Tuning a helical minibinder against a DHHA1 domain-containing protein

The starting design was a 71-residue minibinder of three helices, with the first and third laid against a largely helical patch of its target, a DHHA1 domain-containing protein from Bacillales. All the structures and binding effects described here came from computation, not measurement.

Target sequence: TLGNVLVVYGEGWNTGILGIVASKLVGTYSRPAIVLGIDPVTGIAKGSGRSVDAFHLYQALDKHRDLMTAFGGHPMAAGLTLPAENLTELEAKLQEEASFLSKEDFRPALKREEKINIAD

Starting binder: SEEEREEFRELAEFARPILRQVLNLIRNGKASDEQRREFREIAKMLTKATNADEAATVIALIIGLIAKVSQ

Computed backbone of the complex, before any changes:
Amino acid sequence: TLGNVLVVYGEGWNTGILGIVASKLVGTYSRPAIVLGIDPVTGIAKGSGRSVDAFHLYQALDKHRDLMTAFGGHPMAAGLTLPAENLTELEAKLQEEASFLSKEDFRPALKREEKINIAD
Amino acid sequence: SEEEREEFRELAEFARPILRQVLNLIRNGKASDEQRREFREIAKMLTKATNADEAATVIALIIGLIAKVSQ
Repeated sequence: TLGNVLVVYGEGWNTGILGIVASKLVGTYSRPAIVLGIDPVTGIAKGSGRSVDAFHLYQALDKHRDLMTAFGGHPMAAGLTLPAENLTELEAKLQEEASFLSKEDFRPALKREEKINIAD
Repeated sequence: SEEEREEFRELAEFARPILRQVLNLIRNGKASDEQRREFREIAKMLTKATNADEAATVIALIIGLIAKVSQ
């Protein structure tokens, strides 16, 4: 079972494509998605977030700005920078922010694999 | 366009290490039979992808599979 928010990260990921990946995750799983690359030398994570109508991503991030070095954007799309050591806490806080949402707010198309194939 | 071809190339290069990560998770005995079938389908999709949208779709499916296997 997927969480209410997808937070995905890895070392050395090219930040230029992370917004594309986040958008695709939202379209595929009907959940807010944050995708970050970690610079292994500095330990700084930088990435992109995308959201769904039911979840105001900017407001959720703003409540926890103390975990981030920088962030910006609008309700459905954000860029963010934070120490990699804060990623686990940020993910936990975002899951809390999304915990009031019901399964119906994320109403995936029943998560049918056939629907995913049709979208191809 | 050259921009679209570059995006495709970057997305494909992004996908391969992540797909390898899923394979490692599967080999460690963490995946169900359904998840193993999903992995094989995703791998086929990557080999057939020819544009940025297809590659991004593959990446999204890989990431979702990692989340399922890791839970």

From the binder's first helix, Glu7 rested on target Ile20, Glu10 and Leu11 on Ile17, Phe14 on Trp13, Ile17 and Leu18, and Ile18 on Trp13. Glu10 also hydrogen-bonded to target Asn14. On the third helix, Asp53, Ala56, Thr57 and Ala60 gathered around target Lys24, while Ile59 met target Val21 and Ile63 met Val8 and Leu25. Each round made one or more swaps in the parent sequence, meaning the best design up to that point.

The first round put valine in place of Gly64, which only grazed target Tyr29. The binder was predicted to interact more weakly than its parent, and the swap was dropped. Valine did pack against Tyr29, but the pose shifted, costing binder Ala60 its backbone hydrogen bond to Tyr29 and binder Ile63 its contact with Leu25. The added bulk probably disturbed the seating of the third helix.

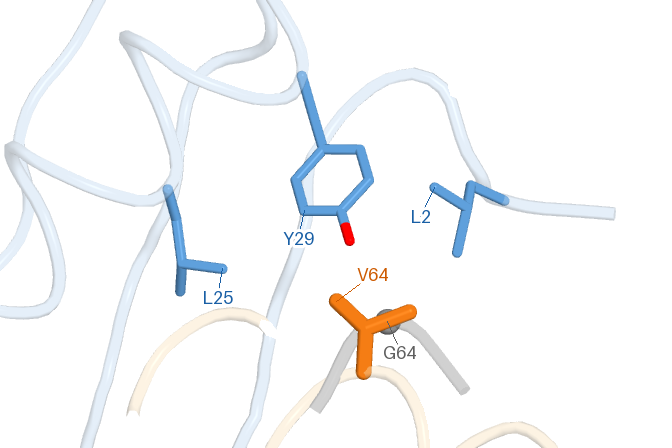
Valine in place of Gly64 near target Leu2, Leu25 and Tyr29, with the old residue in gray, the new one in orange and the target in blue. Here and below, any dashes link polar atoms that lie close in one sampled model; only those that persist from model to model count as bonds in the text.

Next came leucine in place of Ile18, which lay against target Trp13. The computed effect on binding was favorable, and this became the parent sequence. Leucine only brushed Trp13, so the contacts do not explain the gain, though leucine's greater comfort in a helix may have helped.

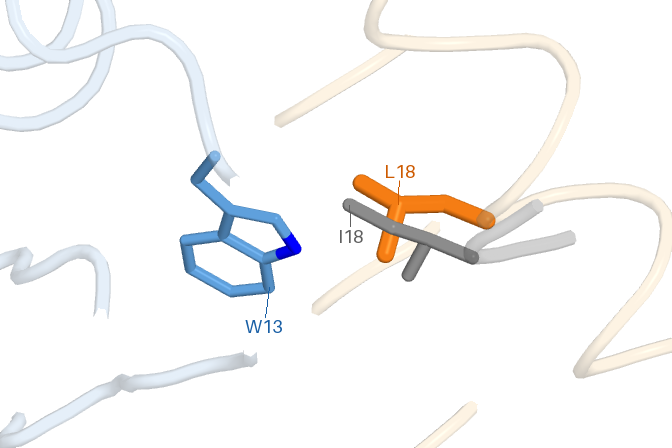
Leucine in place of Ile18, beside target Trp13.

The third round combined tyrosine in place of Asp53, tryptophan in place of Ile59 and threonine in place of Ala60. Asp53 had formed a salt bridge with target Lys24, Ile59 had touched Val21, and Ala60 had sat against Lys24 and Thr28 while bonding to Tyr29. Predicted binding fell sharply, and the set was discarded. No reliable pose emerged. Losing the salt bridge and crowding the interface are both plausible causes, but no single swap can be blamed.

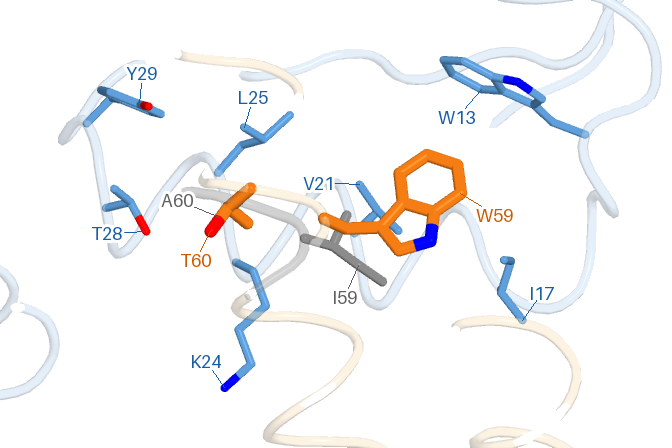
Threonine in place of Ala60 and tryptophan in place of Ile59, with target residues including Val21, Lys24, Leu25 and Tyr29.

Leucine in place of Lys68 changed a position with no lasting target contact. The modelled interaction was weaker than the parent's, so lysine stayed. Leucine found no steady partner either, although the pose moved and binder Ala67 settled against target Leu2. The contacts leave the loss unexplained.

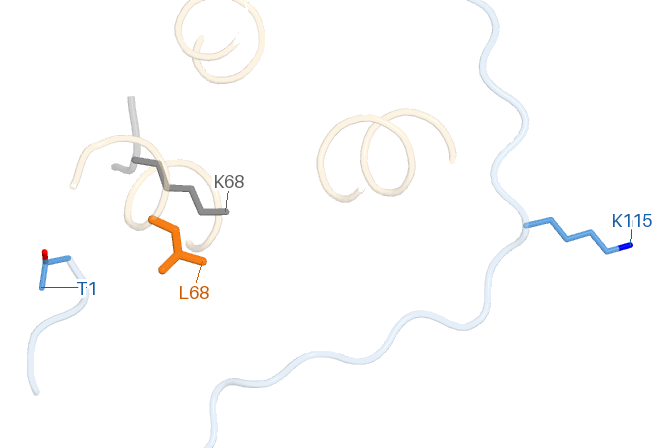
Leucine in place of Lys68, with target Thr1 and Lys115.

Round five tried glutamine in place of Glu10, which in this parent simply leaned on target Ile17. The prediction was neutral, and the swap was not kept. Glutamine held that contact and hydrogen-bonded to target Asn14, apparently without any net gain.

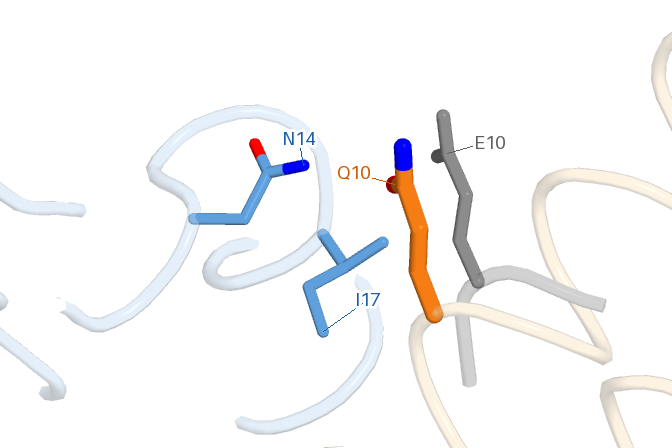
Glutamine in place of Glu10, next to target Asn14 and Ile17.

Serine in place of Glu38 altered a second-helix residue that did not engage the target. Predicted binding stayed put, as did the parent sequence. Serine was equally uninvolved.

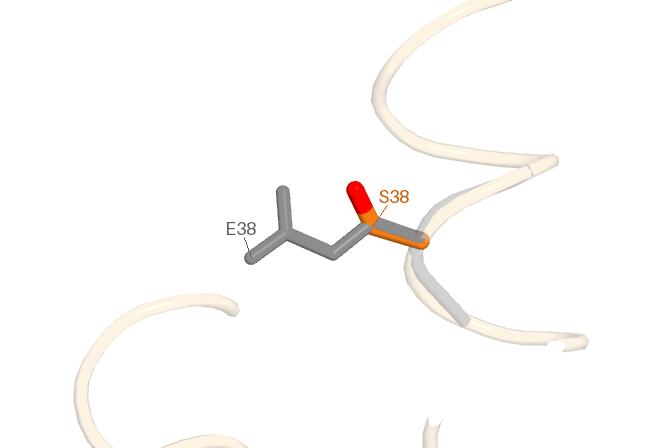
Serine in place of Glu38, with the old binder overlaid on the new pose and no target residue near enough to show.

Round seven put isoleucine in place of Ala56, which was tucked against target Lys24. The computed interaction was far weaker than the parent's, and alanine was retained. Isoleucine reached both Ile20 and Lys24, but the pose shifted: binder Glu7 and Leu11 left Ile20, and Glu10 left Ile17. The larger side chain seems to have acted as a wedge, prying the first helix away.

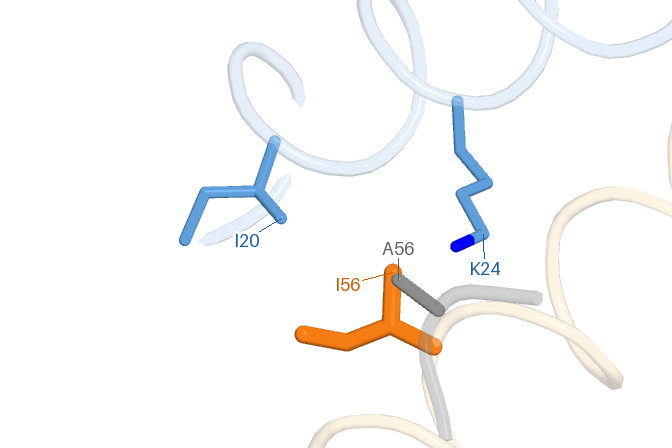
Isoleucine in place of Ala56, beside target Ile20 and Lys24.

Isoleucine in place of Ala67 followed, where alanine just skimmed target Thr1 and Leu2. Its predicted effect was favorable, and it joined Leu18 in the parent sequence. The pose adjusted and isoleucine packed against Leu2. Near the helix end there was presumably room for a larger hydrophobic group to reach a surface that alanine had left mostly uncovered.

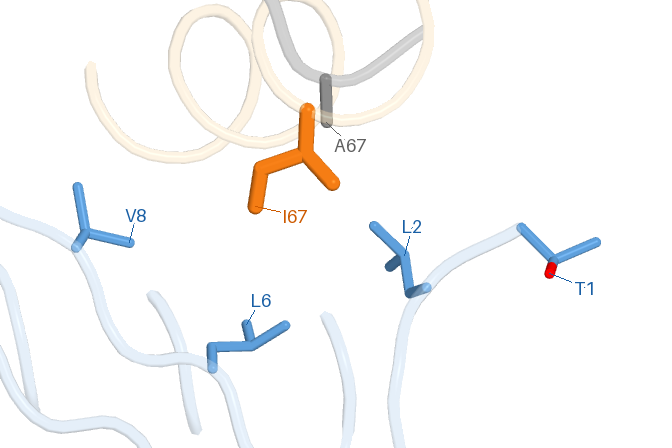
Isoleucine in place of Ala67, with target Thr1, Leu2, Leu6 and Val8.

The ninth round put aspartate in place of Thr57, a hydrogen-bond partner of target Lys24. Modelled binding held level, and threonine remained. Aspartate lay against Lys24 and formed a salt bridge with it. With binder Asp53 already pairing with that lysine, another acid may have had little to add.

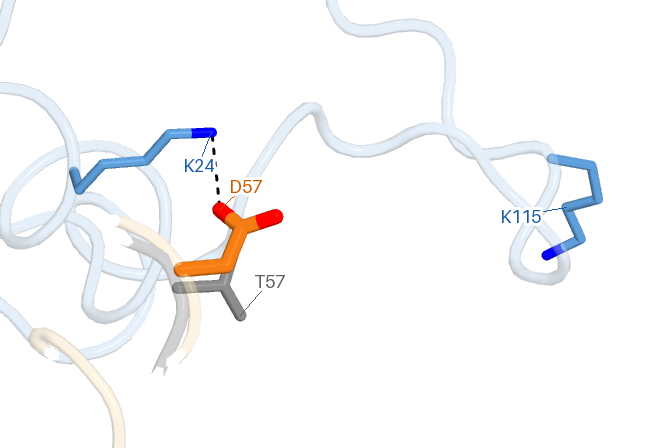
Aspartate in place of Thr57, with target Lys24 and Lys115.

Glutamine in place of Glu10 was then tried in the updated parent, where glutamate still rested on target Ile17. The predicted interaction matched the parent's, and the swap was set aside. Glutamine kept the Ile17 contact, this time without bonding to Asn14.

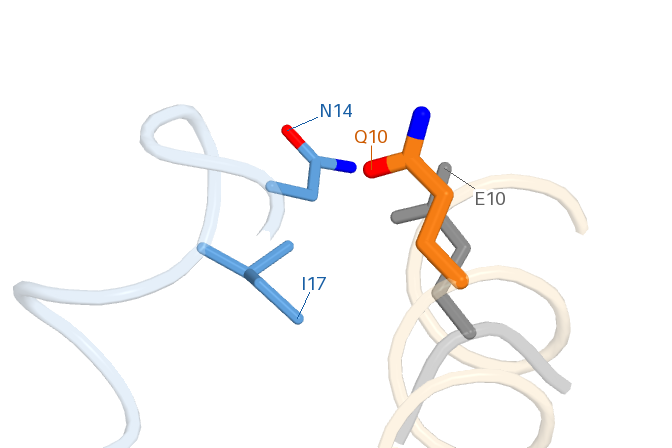
Glutamine in place of Glu10, near target Asn14 and Ile17.

Round eleven combined glutamine in place of Glu10, methionine in place of Phe14 and lysine in place of Glu41. Glu10 had touched target Ile17, Phe14 had nestled among Trp13, Ile17, Leu18 and Val21, and Glu41 had no stable target partner. The computed verdict was favorable, and all three entered the parent sequence. Gln10 kept Ile17 and bonded to Asn14, Met14 retained phenylalanine's partners, and Lys41 stayed out of the interface. Binder Leu11 lost Ile20, and Ala60 lost Thr28. Flexible methionine may fit that hydrophobic patch more easily, but neither it nor Lys41 was tested alone, and Gln10 alone had been neutral, so the credit belongs to the set.

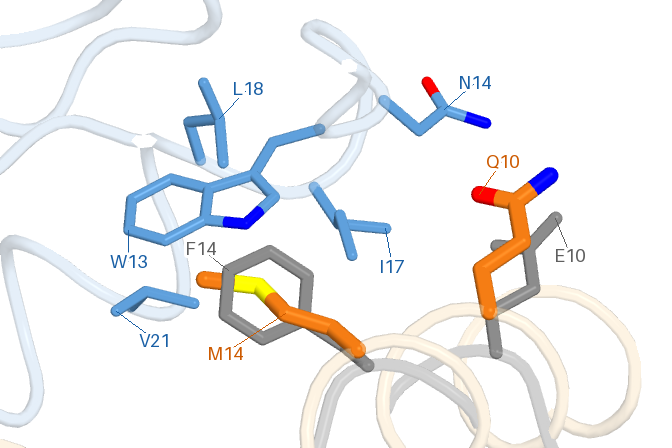
Methionine in place of Phe14 and glutamine in place of Glu10, with target Trp13, Asn14, Ile17, Leu18 and Val21.

Next was arginine in place of Leu61, which made glancing contact with target Thr28 and Tyr29. Predicted binding hardly moved, and leucine stayed. Arginine only grazed Tyr29, while binder Met14 lost touch with Ile17. Position 61 appeared too peripheral to matter much.

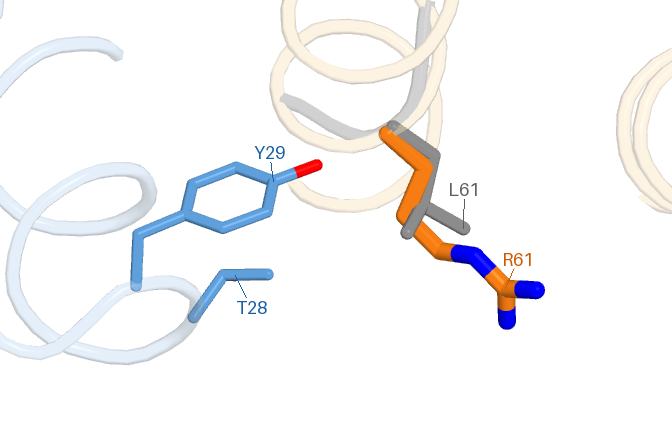
Arginine in place of Leu61, by target Thr28 and Tyr29.

Glutamine in place of Asn28 lengthened a first-helix side chain that had no persistent target contact. The modelled interaction equalled the parent's, so the swap was not adopted. Glutamine made no steady contact either, and binder Leu18 slipped off Trp13 at no evident cost.

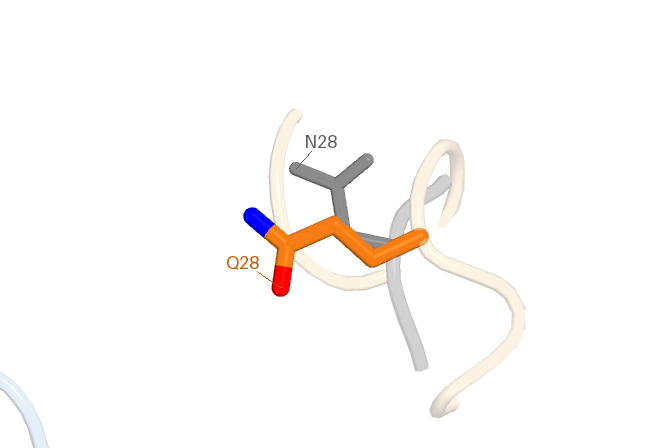
Glutamine in place of Asn28, with the old binder superposed on the new pose and no target residue within drawing range.

Round fourteen brought methionine in place of Glu7, phenylalanine in place of Met14 and methionine in place of Ala60. Glu7 had rested on target Ile20, Met14 on the patch from Trp13 to Val21, and Ala60 on Lys24 and Leu25, with its backbone bonded to Tyr29. The prediction was strongly unfavorable, and the set was dropped. The binder had no dependable pose. Phe14 had been tolerated earlier, and both sets that lost the pose enlarged Ala60, so crowding there is a reasonable but unproven suspect.

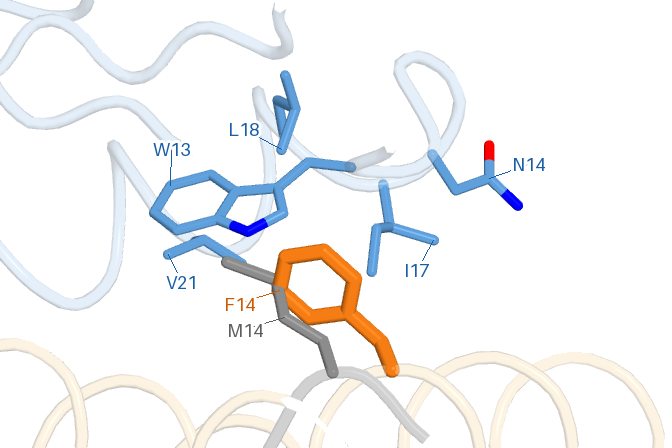
Phenylalanine in place of Met14, with target Trp13, Asn14, Ile17, Leu18 and Val21.

Valine in place of Gly64 then returned, with glycine still only skirting target Tyr29. This time predicted binding stayed about level, and glycine was kept. Valine packed on both Leu2 and Tyr29, but binder Ala60 again lost its hydrogen bond, and Leu18 left Trp13. The added Leu2 contact may have offset the disturbance in this parent.

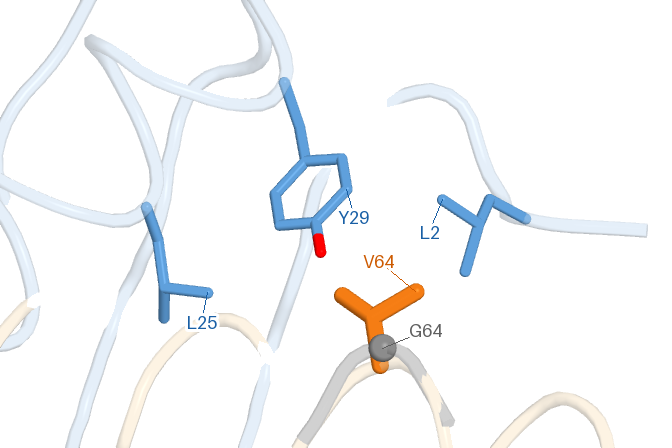
Valine in place of Gly64, with target Leu2, Leu25 and Tyr29.

Threonine in place of Ser32 changed a loop residue with no steady hold on the target. The computed interaction matched the parent's, and serine remained. Threonine likewise stayed clear of the interface.

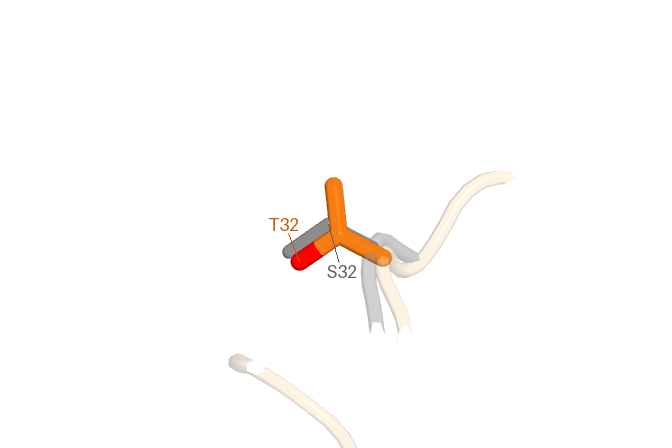
Threonine in place of Ser32, with no target residue close enough to draw.

The best design was therefore the one from round eleven, carrying Gln10, Met14, Leu18, Lys41 and Ile67. It was predicted to bind far better than the starting design, with a confidently modelled interface in which binder Gln71 also lay against target Thr1 and hydrogen-bonded to its backbone.

Final binder: SEEEREEFRQLAEMARPLLRQVLNLIRNGKASDEQRREFRKIAKMLTKATNADEAATVIALIIGLIIKVSQ

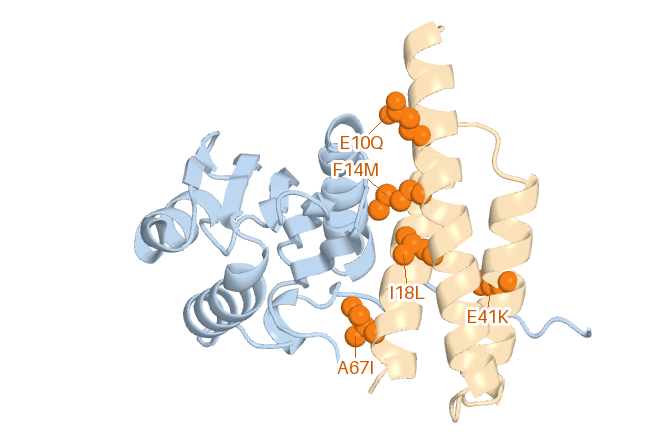
The final complex, with the target in pale blue, the binder in pale orange and the side chains changed from the start as orange spheres.

For this target, the predictions favor hydrophobic cover from both contacting helices. On the first, that means binder Leu11 on target Ile17, Leu18 near Trp13, and a sizeable nonpolar residue such as Met14 between Trp13 and Val21. Glu7 rests on target Ile20, and position 10 accepts glutamate or glutamine beside Asn14. On the third helix, the favored arrangement has Ile59 on target Val21, Ile63 on Val8 and Leu25, Ile67 on Leu2, and the acid of Asp53 paired with Lys24.

The predictions also favor keeping the middle of that helix small, with alanine at 56, probably alanine at 60, and glycine at 64, where valine was at best neutral. They argue against bulk at 56 and leucine at 68, and showed no gain from another acid at Lys24 or from the lone swaps at 28, 32, 38 and 61. Added packing was predicted to pay where the helix seemed to have room for it, and not where it cost existing contacts.